A binder for the cell division protein ZapA has to cover a largely nonpolar surface, formed by helices and neighbouring strands, while accommodating the arginines at its rim and the polar backbone of a strand. Burying hydrocarbon is generally favorable, but a polar group taken out of water needs a new partner.

The target sequence was: MATVTIDINGRPYQVGCADGQEERVRILARQFDAHVRSVAGDVGQVGDLRLFLMAALMLADELHEARGKAQNSPSPAAPASASSDGVAEALNAVAARIEKIVQDI

The starting design, a helical minibinder of 73 residues, was: SSERELWRQVVEVFGQLDDPDDAYILGILLGEEVKDEDPELRERVKEIARRKMEATGDPTAKEMYRAIIFFLN

Co-folded model of the target and the binder:
Amino acid sequence: MATVTIDINGRPYQVGCADGQEERVRILARQFDAHVRSVAGDVGQVGDLRLFLMAALMLADELHEARGKAQNSPSPAAPASASSDGVAEALNAVAARIEKIVQDI
Amino acid sequence: SSERELWRQVVEVFGQLDDPDDAYILGILLGEEVKDEDPELRERVKEIARRKMEATGDPTAKEMYRAIIFFLN
């Protein structure tokens, strides 16, 4: 086992990986950092917990969209708006929950 | 609290991710954020990572999931 220092939204983290996976971990961290920074730009300054949750929901939404396309034959009747709604809905749900936490501070 | 509910949702998302690269990066960072604050969520993250490790046939993915478990022990 090895450790790698990565930077997510300007903050360093020391994370564990298998020996020989250090470069792969840095690549994955840059991809995740891009998601976190995109969310931070859309919703303003929030804590790291909230950013991780939003980035996680974006990753899940991207995977769900990819599965939808792979499983469904293209039907002209229905499919496009559902994929777009998933990302927007996830971001709205996360934003609402973050607002509650900020108000409790 | 509302913060614990948010972390519980992130743990649920971690369990839903099938792509090993996405699951690894979320799982390892999620574990670092909760391991000292919520022992129940820490153990849930380890259990999910164990299930993913056992379900995959990809040796690289197995090692990625094992790293999550190792650093949460």
């Amino acid at each position: 086992m090895a450790t790698v220092t990565i930077d997510i939204n300007g903050r360093p983290y020391q994370v564990g990986c298998a020996d020989g996976q250090e470069e792969r971990v840095r690549i994955l961290a840059r991809q995740f950092d891009a998601h976190v920074r995109s969310v931070a730009g859309d919703v303003g300054q929030v804590g790291d917990l909230r950013l991780f949750l939003m980035a996680a929901l974006m990753l899940a939404d991207e995977l769900h969209e990819a599965r939808g396309k792979a499983q469904n034959s293209p039907s002209p009747a229905a499919p496009a708006s559902a994929s777009s709604d998933g990302v927007a809905e996830a971001l709205n749900a996360v934003a609402a929950r973050i607002e509650k936490i900020v108000q409790d501070i | 609290s509302s913060e614990r509910e948010l972390w519980r949702q992130v743990v649920e998302v971690f369990g839903q991710l099938d792509d090993p690269d996405d699951a690894y990066i979320l799982g390892i960072l999620l574990g670092e954020e909760v391991k000292d604050e919520d022992p129940e969520l820490r153990e849930r993250v380890k259990e999910i990572a164990r299930r993913k490790m056992e379900a995959t046939g990809d040796p690289t993915a197995k090692e990625m999931y094992r790293a999550i478990i190792f650093f949460l022990n």

Every structure and every effect on binding described here was computed, and none was measured. Each step made one or two substitutions in the running best, which at first was the starting design.

Following L29E in step 1, predicted binding to the target was greatly reduced. Leu29, in helix 2 of the binder, had packed against Ile8, Tyr13 and Phe32 of the target, whereas the variant could not be placed with confidence. Glutamate probably failed because these hydrocarbon and aromatic side chains offered little to repay the cost of burying a charge. Leucine was kept.

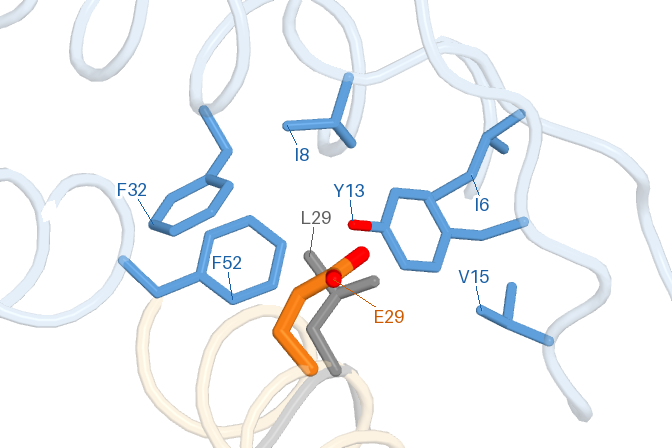
L29E laid onto the earlier design's pose, with the old side chain gray, the new one orange and target residues, including Ile8, Tyr13 and Phe32, blue. Only one of the repeated predictions is pictured each time, with dashes for its possible hydrogen bonds; the description keeps to bonds found in a majority of the models.

For the L17V variant of step 2, binding was expected to be weaker than the running best's. From the loop after helix 1, the binder's Leu17 had reached Leu59 and Ala60 on a target helix. No reliable pose emerged with valine, which is also nonpolar but may have been too short to span the gap.

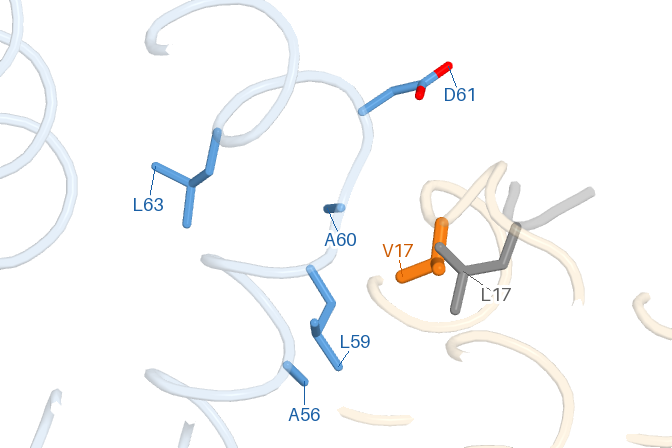
L17V near target residues Ala56, Leu59, Ala60 and Leu63.

When E32N+F70V was introduced in step 3, modelled binding declined. In binder helix 2, Glu32 had only grazed the target's Gln14, while Asn32 hydrogen-bonded to that residue's backbone and packed against the adjacent Val15. In helix 4, Phe70 had rested on target Met1, but Val70 made no lasting contact. Elsewhere, binder Glu5 gained a contact with target Ile101, and binder Tyr24 and Glu33 lost their hydrogen bonds to target Gly16 and Tyr13. The losses apparently outweighed the gains, and the pair was discarded.

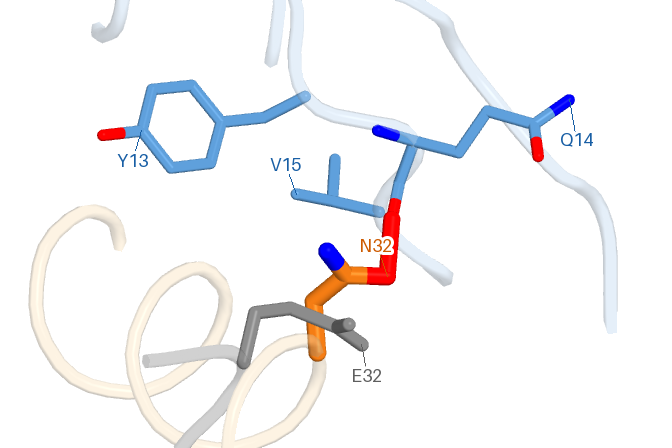
E32N beside target residues Tyr13, Gln14 and Val15.

Step 4 was D19V+Y24L; relative to the running best, predicted binding deteriorated sharply. The binder's loop residue Asp19 had only brushed target Leu63. Its Tyr24, in helix 2, had both hydrogen-bonded to the backbone of target Gly16 and packed against target Val25 and Leu28. The variant had no dependable pose. A leucine side chain cannot form that bond, which suggested a cause, although the loop substitution may also have contributed.

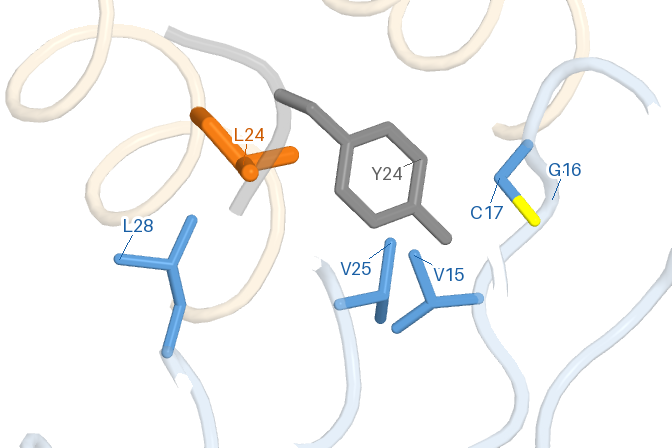
Y24L with target residues Gly16, Val25 and Leu28.

Following E3T in step 5, computed binding was much reduced. Glu3, near the start of binder helix 1, had lain against target Leu49, and the variant's placement was uncertain. That contact hardly explained so large an effect. Negative charge tends to stabilize the amino end of a helix, so the damage may have been to the binder itself.

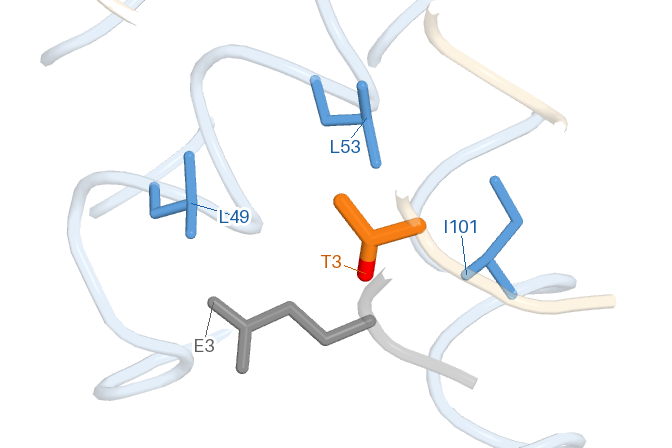
E3T near target residues Leu49, Leu53 and Ile101.

For the D18G+E32P variant of step 6, binding was expected to be far weaker than the running best's. The binder's loop residue Asp18 had formed a salt bridge with target Arg67, and its Glu32 had lightly touched target Gln14. No clear binding arrangement remained. Glycine removes the charge and loosens a loop, while proline interrupts the hydrogen bonding of a helix, so either could have been responsible.

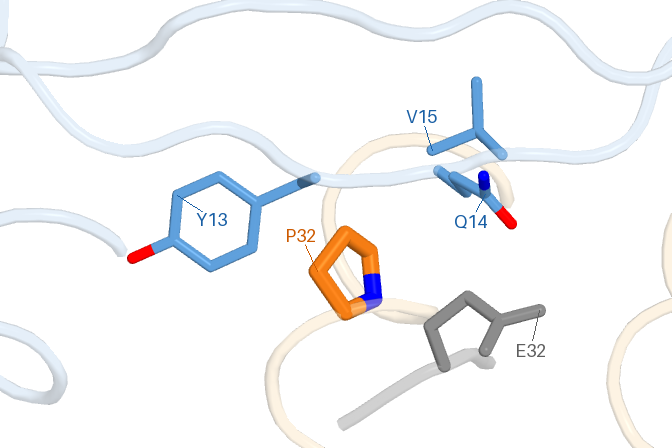
E32P alongside target residues Tyr13, Gln14 and Val15.

When D21L was introduced in step 7, predicted binding declined steeply. Asp21, early in binder helix 2, had paired with the target's Arg24 and packed against its Leu28. The variant could not be positioned reliably. Leucine could in principle supply the packing, but it cannot balance an arginine, so the carboxylate was probably what mattered.

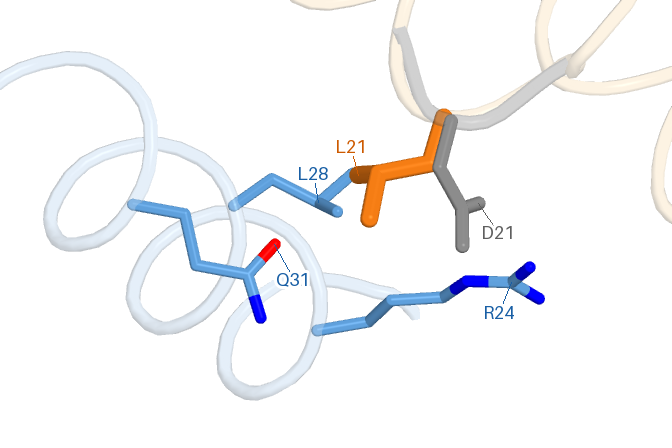
D21L laid onto the earlier design's pose, with target residues Arg24, Leu28 and Gln31.

Step 8 combined I25Y+E63I; modelled binding deteriorated severely. Ile25, in binder helix 2, had nestled among target Leu28, Ala29 and Phe32, while Glu63, in helix 4, had touched target Ala18. The variant gave no trustworthy pose. A tyrosine ring may have been too bulky for the space isoleucine filled, but its effect could not be separated from that of E63I.

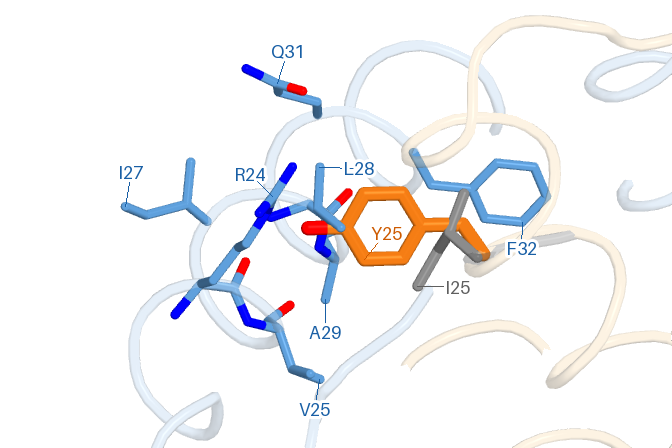
I25Y laid onto the earlier design's pose, with target residues including Leu28, Ala29 and Phe32.

Following L17F+I25V in step 9, predicted binding was greatly reduced, and the binder's position became uncertain. One substitution enlarged the loop side chain that had met target Leu59 and Ala60, and the other shortened the helix 2 side chain that had met target Leu28, Ala29 and Phe32. Both preserved nonpolar character, which pointed to a problem of shape.

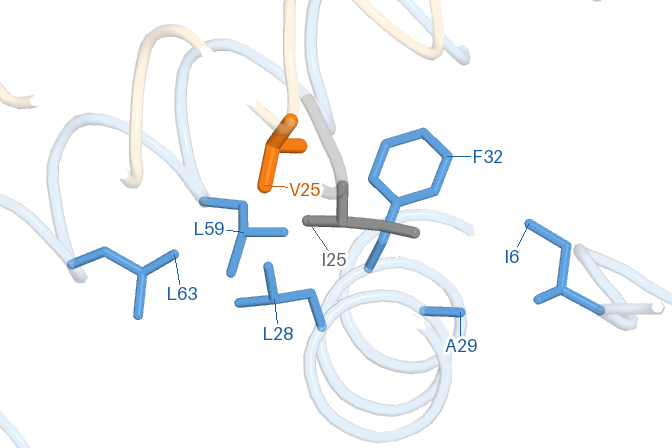
I25V with target residues Leu28, Ala29, Phe32 and Leu59.

For the F70R variant of step 10, binding was expected to be much weaker than the running best's. The ring of Phe70 in binder helix 4 had covered target Met1, and no convincing complex was obtained with arginine. Aromatic rings pack well against methionine's polarizable sulfur, and a strongly hydrated cation was presumably a poor replacement.

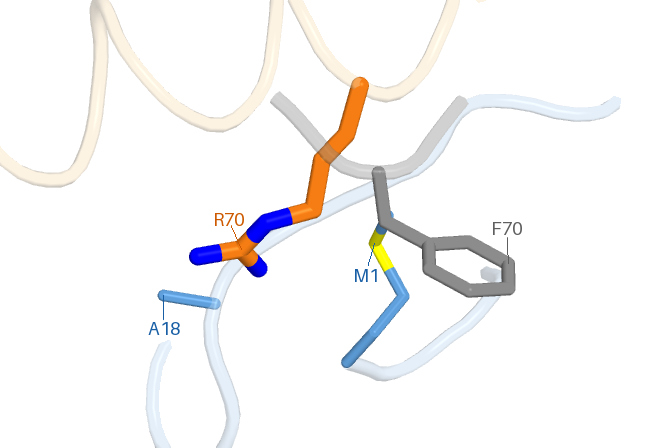
F70R near target residues Met1 and Ala18.

When E3M was introduced in step 11, computed binding fell sharply, leaving no reliable pose. Methionine might have seemed a natural partner for target Leu49, which the binder's Glu3 had touched, and it forms helices readily. Since it fared poorly, as threonine had, the lost negative charge was a likelier explanation than packing.

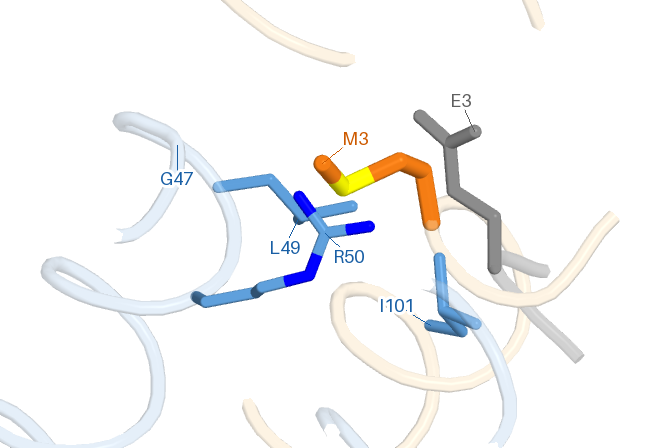
E3M laid onto the earlier design's pose, with target residues Leu49, Arg50 and Ile101.

Step 12 was A67M; relative to the running best, predicted binding deteriorated. Ala67, in binder helix 4, had sat against target Met1 and Cys17, but the methionine variant could not be placed securely. Where a methyl group already reaches the target, a longer side chain may simply hold the two surfaces apart.

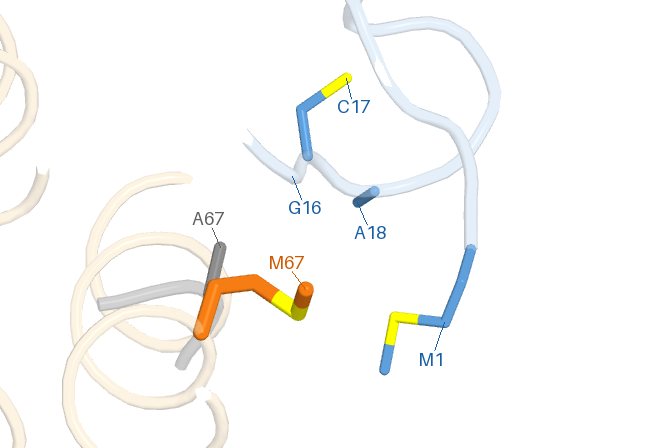
A67M with target residues Met1, Gly16, Cys17 and Ala18.

Following I25V alone in step 13, modelled binding was strongly reduced, and no well-defined pose remained. Valine is just one carbon smaller than the binder's Ile25, so the fit against target Leu28, Ala29 and Phe32 appeared to be exacting. This substitution could by itself account for the loss in step 9, leaving the effect of L17F unknown. The starting design was still the running best.

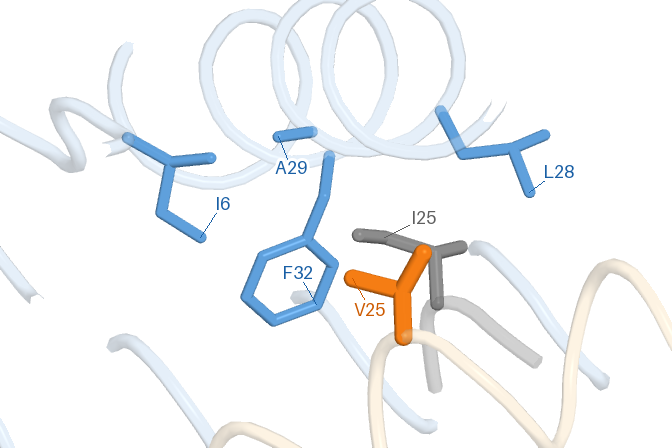
I25V among target residues Ile6, Leu28, Ala29 and Phe32.

For the I28A variant of step 14, binding was expected to be far stronger than the running best's. Ile28, in binder helix 2, had packed against Val15 on a target strand, and alanine preserved that contact. In addition, the binder's Met64 now reached target Cys17, Ala18 and Gln21. The smaller side chain probably let the binder settle closer to the strand, and alanine's preference for helices may have helped. This variant became the running best.

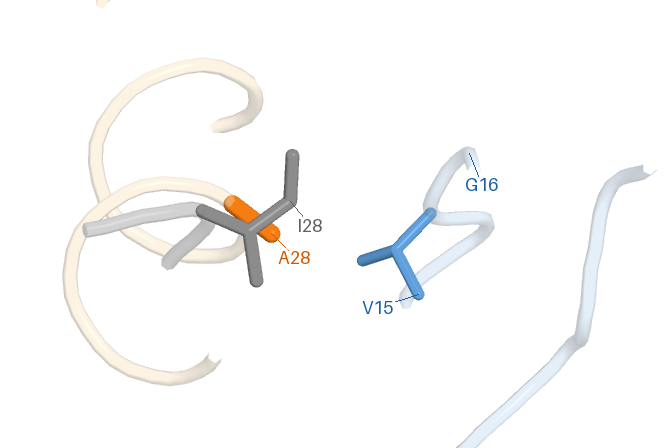
I28A beside target residues Val15 and Gly16.

When L26F was introduced into that design in step 15, predicted binding held about steady. Leu26, in binder helix 2, had contacted target Phe32, Phe52 and Ala56, and phenylalanine exchanged Phe52 for Leu59. Binder Val13 and Leu17 lost contact with target Leu57 and Ala60, respectively, and binder Glu33 came near the like-charged target Asp48. The ring seemed to be accommodated without net benefit, and leucine was retained.

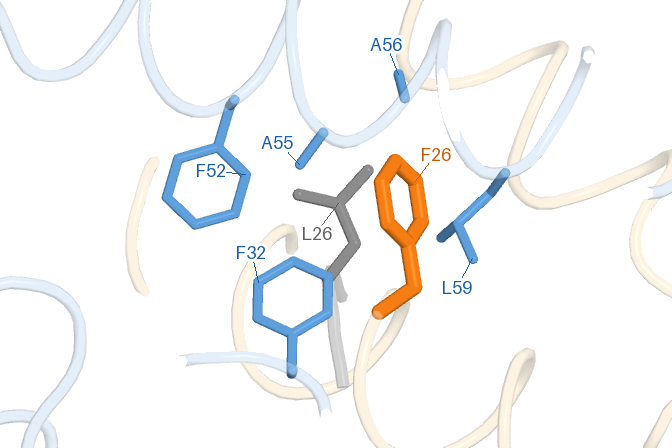
L26F among target residues Phe32, Phe52, Ala56 and Leu59.

Step 16 was A28N; computed binding deteriorated greatly. The binder's Ala28 had rested on target Val15, whereas asparagine gave no dependable pose. Its amide is both larger and more polar than a methyl group. Together with the result for isoleucine, this suggested a tight spot best served by a small nonpolar residue.

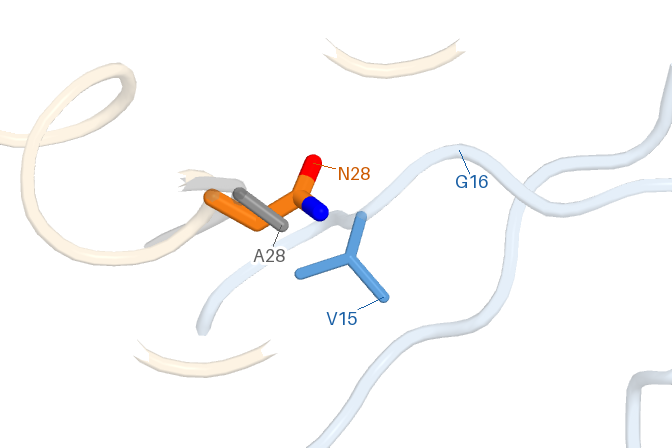
A28N next to target residues Val15 and Gly16.

Following D22V+E32N in step 17, predicted binding was enhanced. In binder helix 2, Asp22 had lain against target Leu59 and Leu63, while Val22 met Ala56, Leu59 and Ala60, a patch plausibly better suited to hydrocarbon. Binder Glu32 had packed against target Gln14, while Asn32 hydrogen-bonded to its backbone and touched the adjacent Tyr13.

Contacts also shifted elsewhere. Binder Val10, Val13 and Thr60 gained target Leu49, Leu53 and Arg24, respectively, as binder Glu3, Trp7 and Val13 lost target Leu49, Phe52 and Ala56. E32N had now appeared in both a losing and a winning pair, so its own contribution remained unresolved. Both substitutions were carried forward.

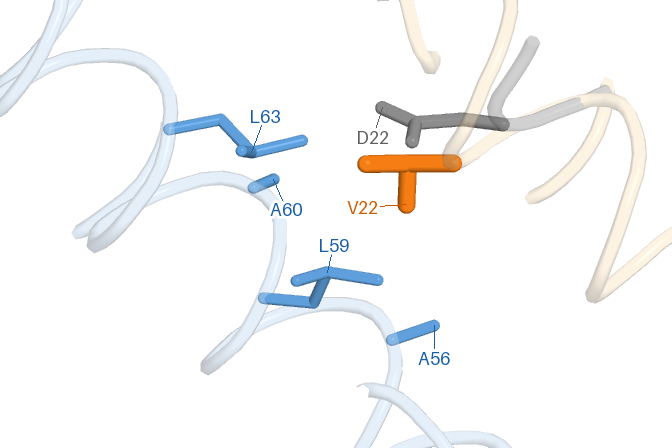
D22V with target residues Ala56, Leu59, Ala60 and Leu63.

For the S2E+L6V variant of step 18, binding was expected to be on par with the running best's. In binder helix 1, Ser2 had lacked a steady partner, and Glu2 formed a salt bridge with target Arg50. Binder Leu6 had touched target Leu49, Arg50 and Ile101, of which Val6 kept only Arg50, although binder Glu33 picked up Leu49. The new ion pair may have offset the lost packing. Neither substitution was kept.

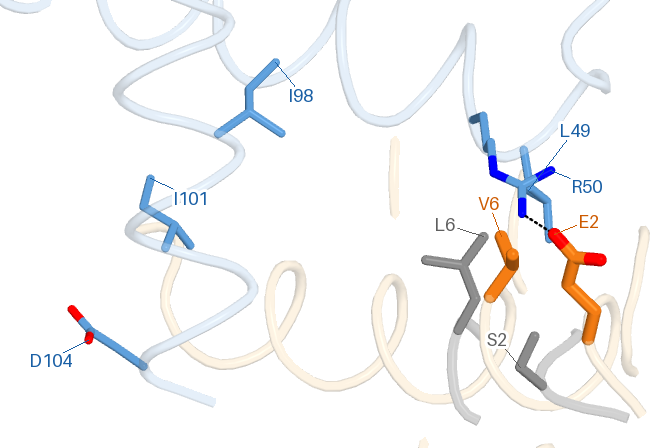
S2E+L6V near target residues Leu49, Arg50 and Ile101.

When E3D+W7A was introduced in step 19, modelled binding improved. In the running best, Glu3 of helix 1 had formed a salt bridge with target Arg50, but Asp3 had no persistent target contact. Binder Trp7 had packed against target Leu49, which Ala7 scarcely reached. The contacts therefore did not explain the gain. Aspartate did preserve the charge that threonine and methionine had removed, but neither substitution was tested alone. The pair was kept.

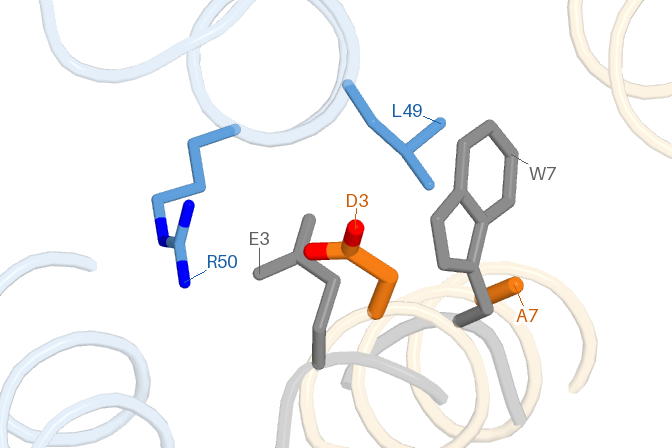
E3D+W7A beside target residues Leu49 and Arg50.

The best design overall carried E3D+W7A+D22V+I28A+E32N and was predicted to bind far better than the start, with a confidently modelled interface. Its sequence was: SSDRELARQVVEVFGQLDDPDVAYILGALLGNEVKDEDPELRERVKEIARRKMEATGDPTAKEMYRAIIFFLN

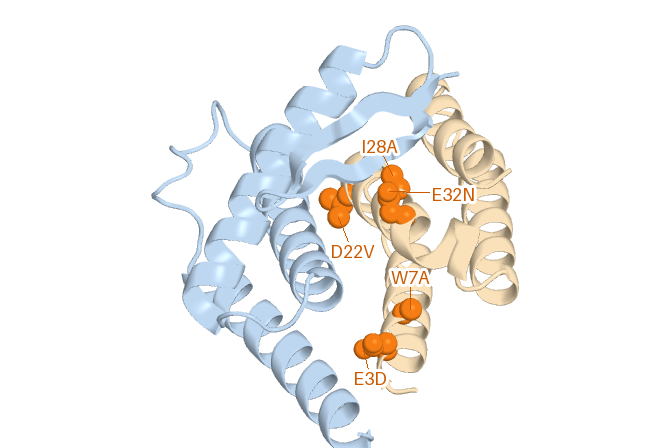
The whole final complex, with the target pale blue, the binder pale orange and the side chains that differ from the start as orange spheres.

Taken together, the predictions favored a binder whose helix 2 carried the interface with closely fitted nonpolar side chains. These were isoleucine at 25 against target Leu28 and Phe32, leucine at 29 against target Ile8, Tyr13, Phe32 and Phe52, leucine or phenylalanine at 26, and a small alanine at 28 against target Val15. Polar groups were favored where they had partners, as with binder Asp21 at target Arg24. Paired substitutions also supported binder Tyr24 and Asn32 at the target backbone, and Val22 on the patch around target Leu59. On the binder's flanks, the predictions favored a small residue at 67 and an aromatic one at 70 beside target Met1, leucine over valine at 17, and an acidic residue at 3. They weighed against putting charge on the nonpolar patches, adding bulk at 28 or 67, and shortening Ile25 by even one carbon.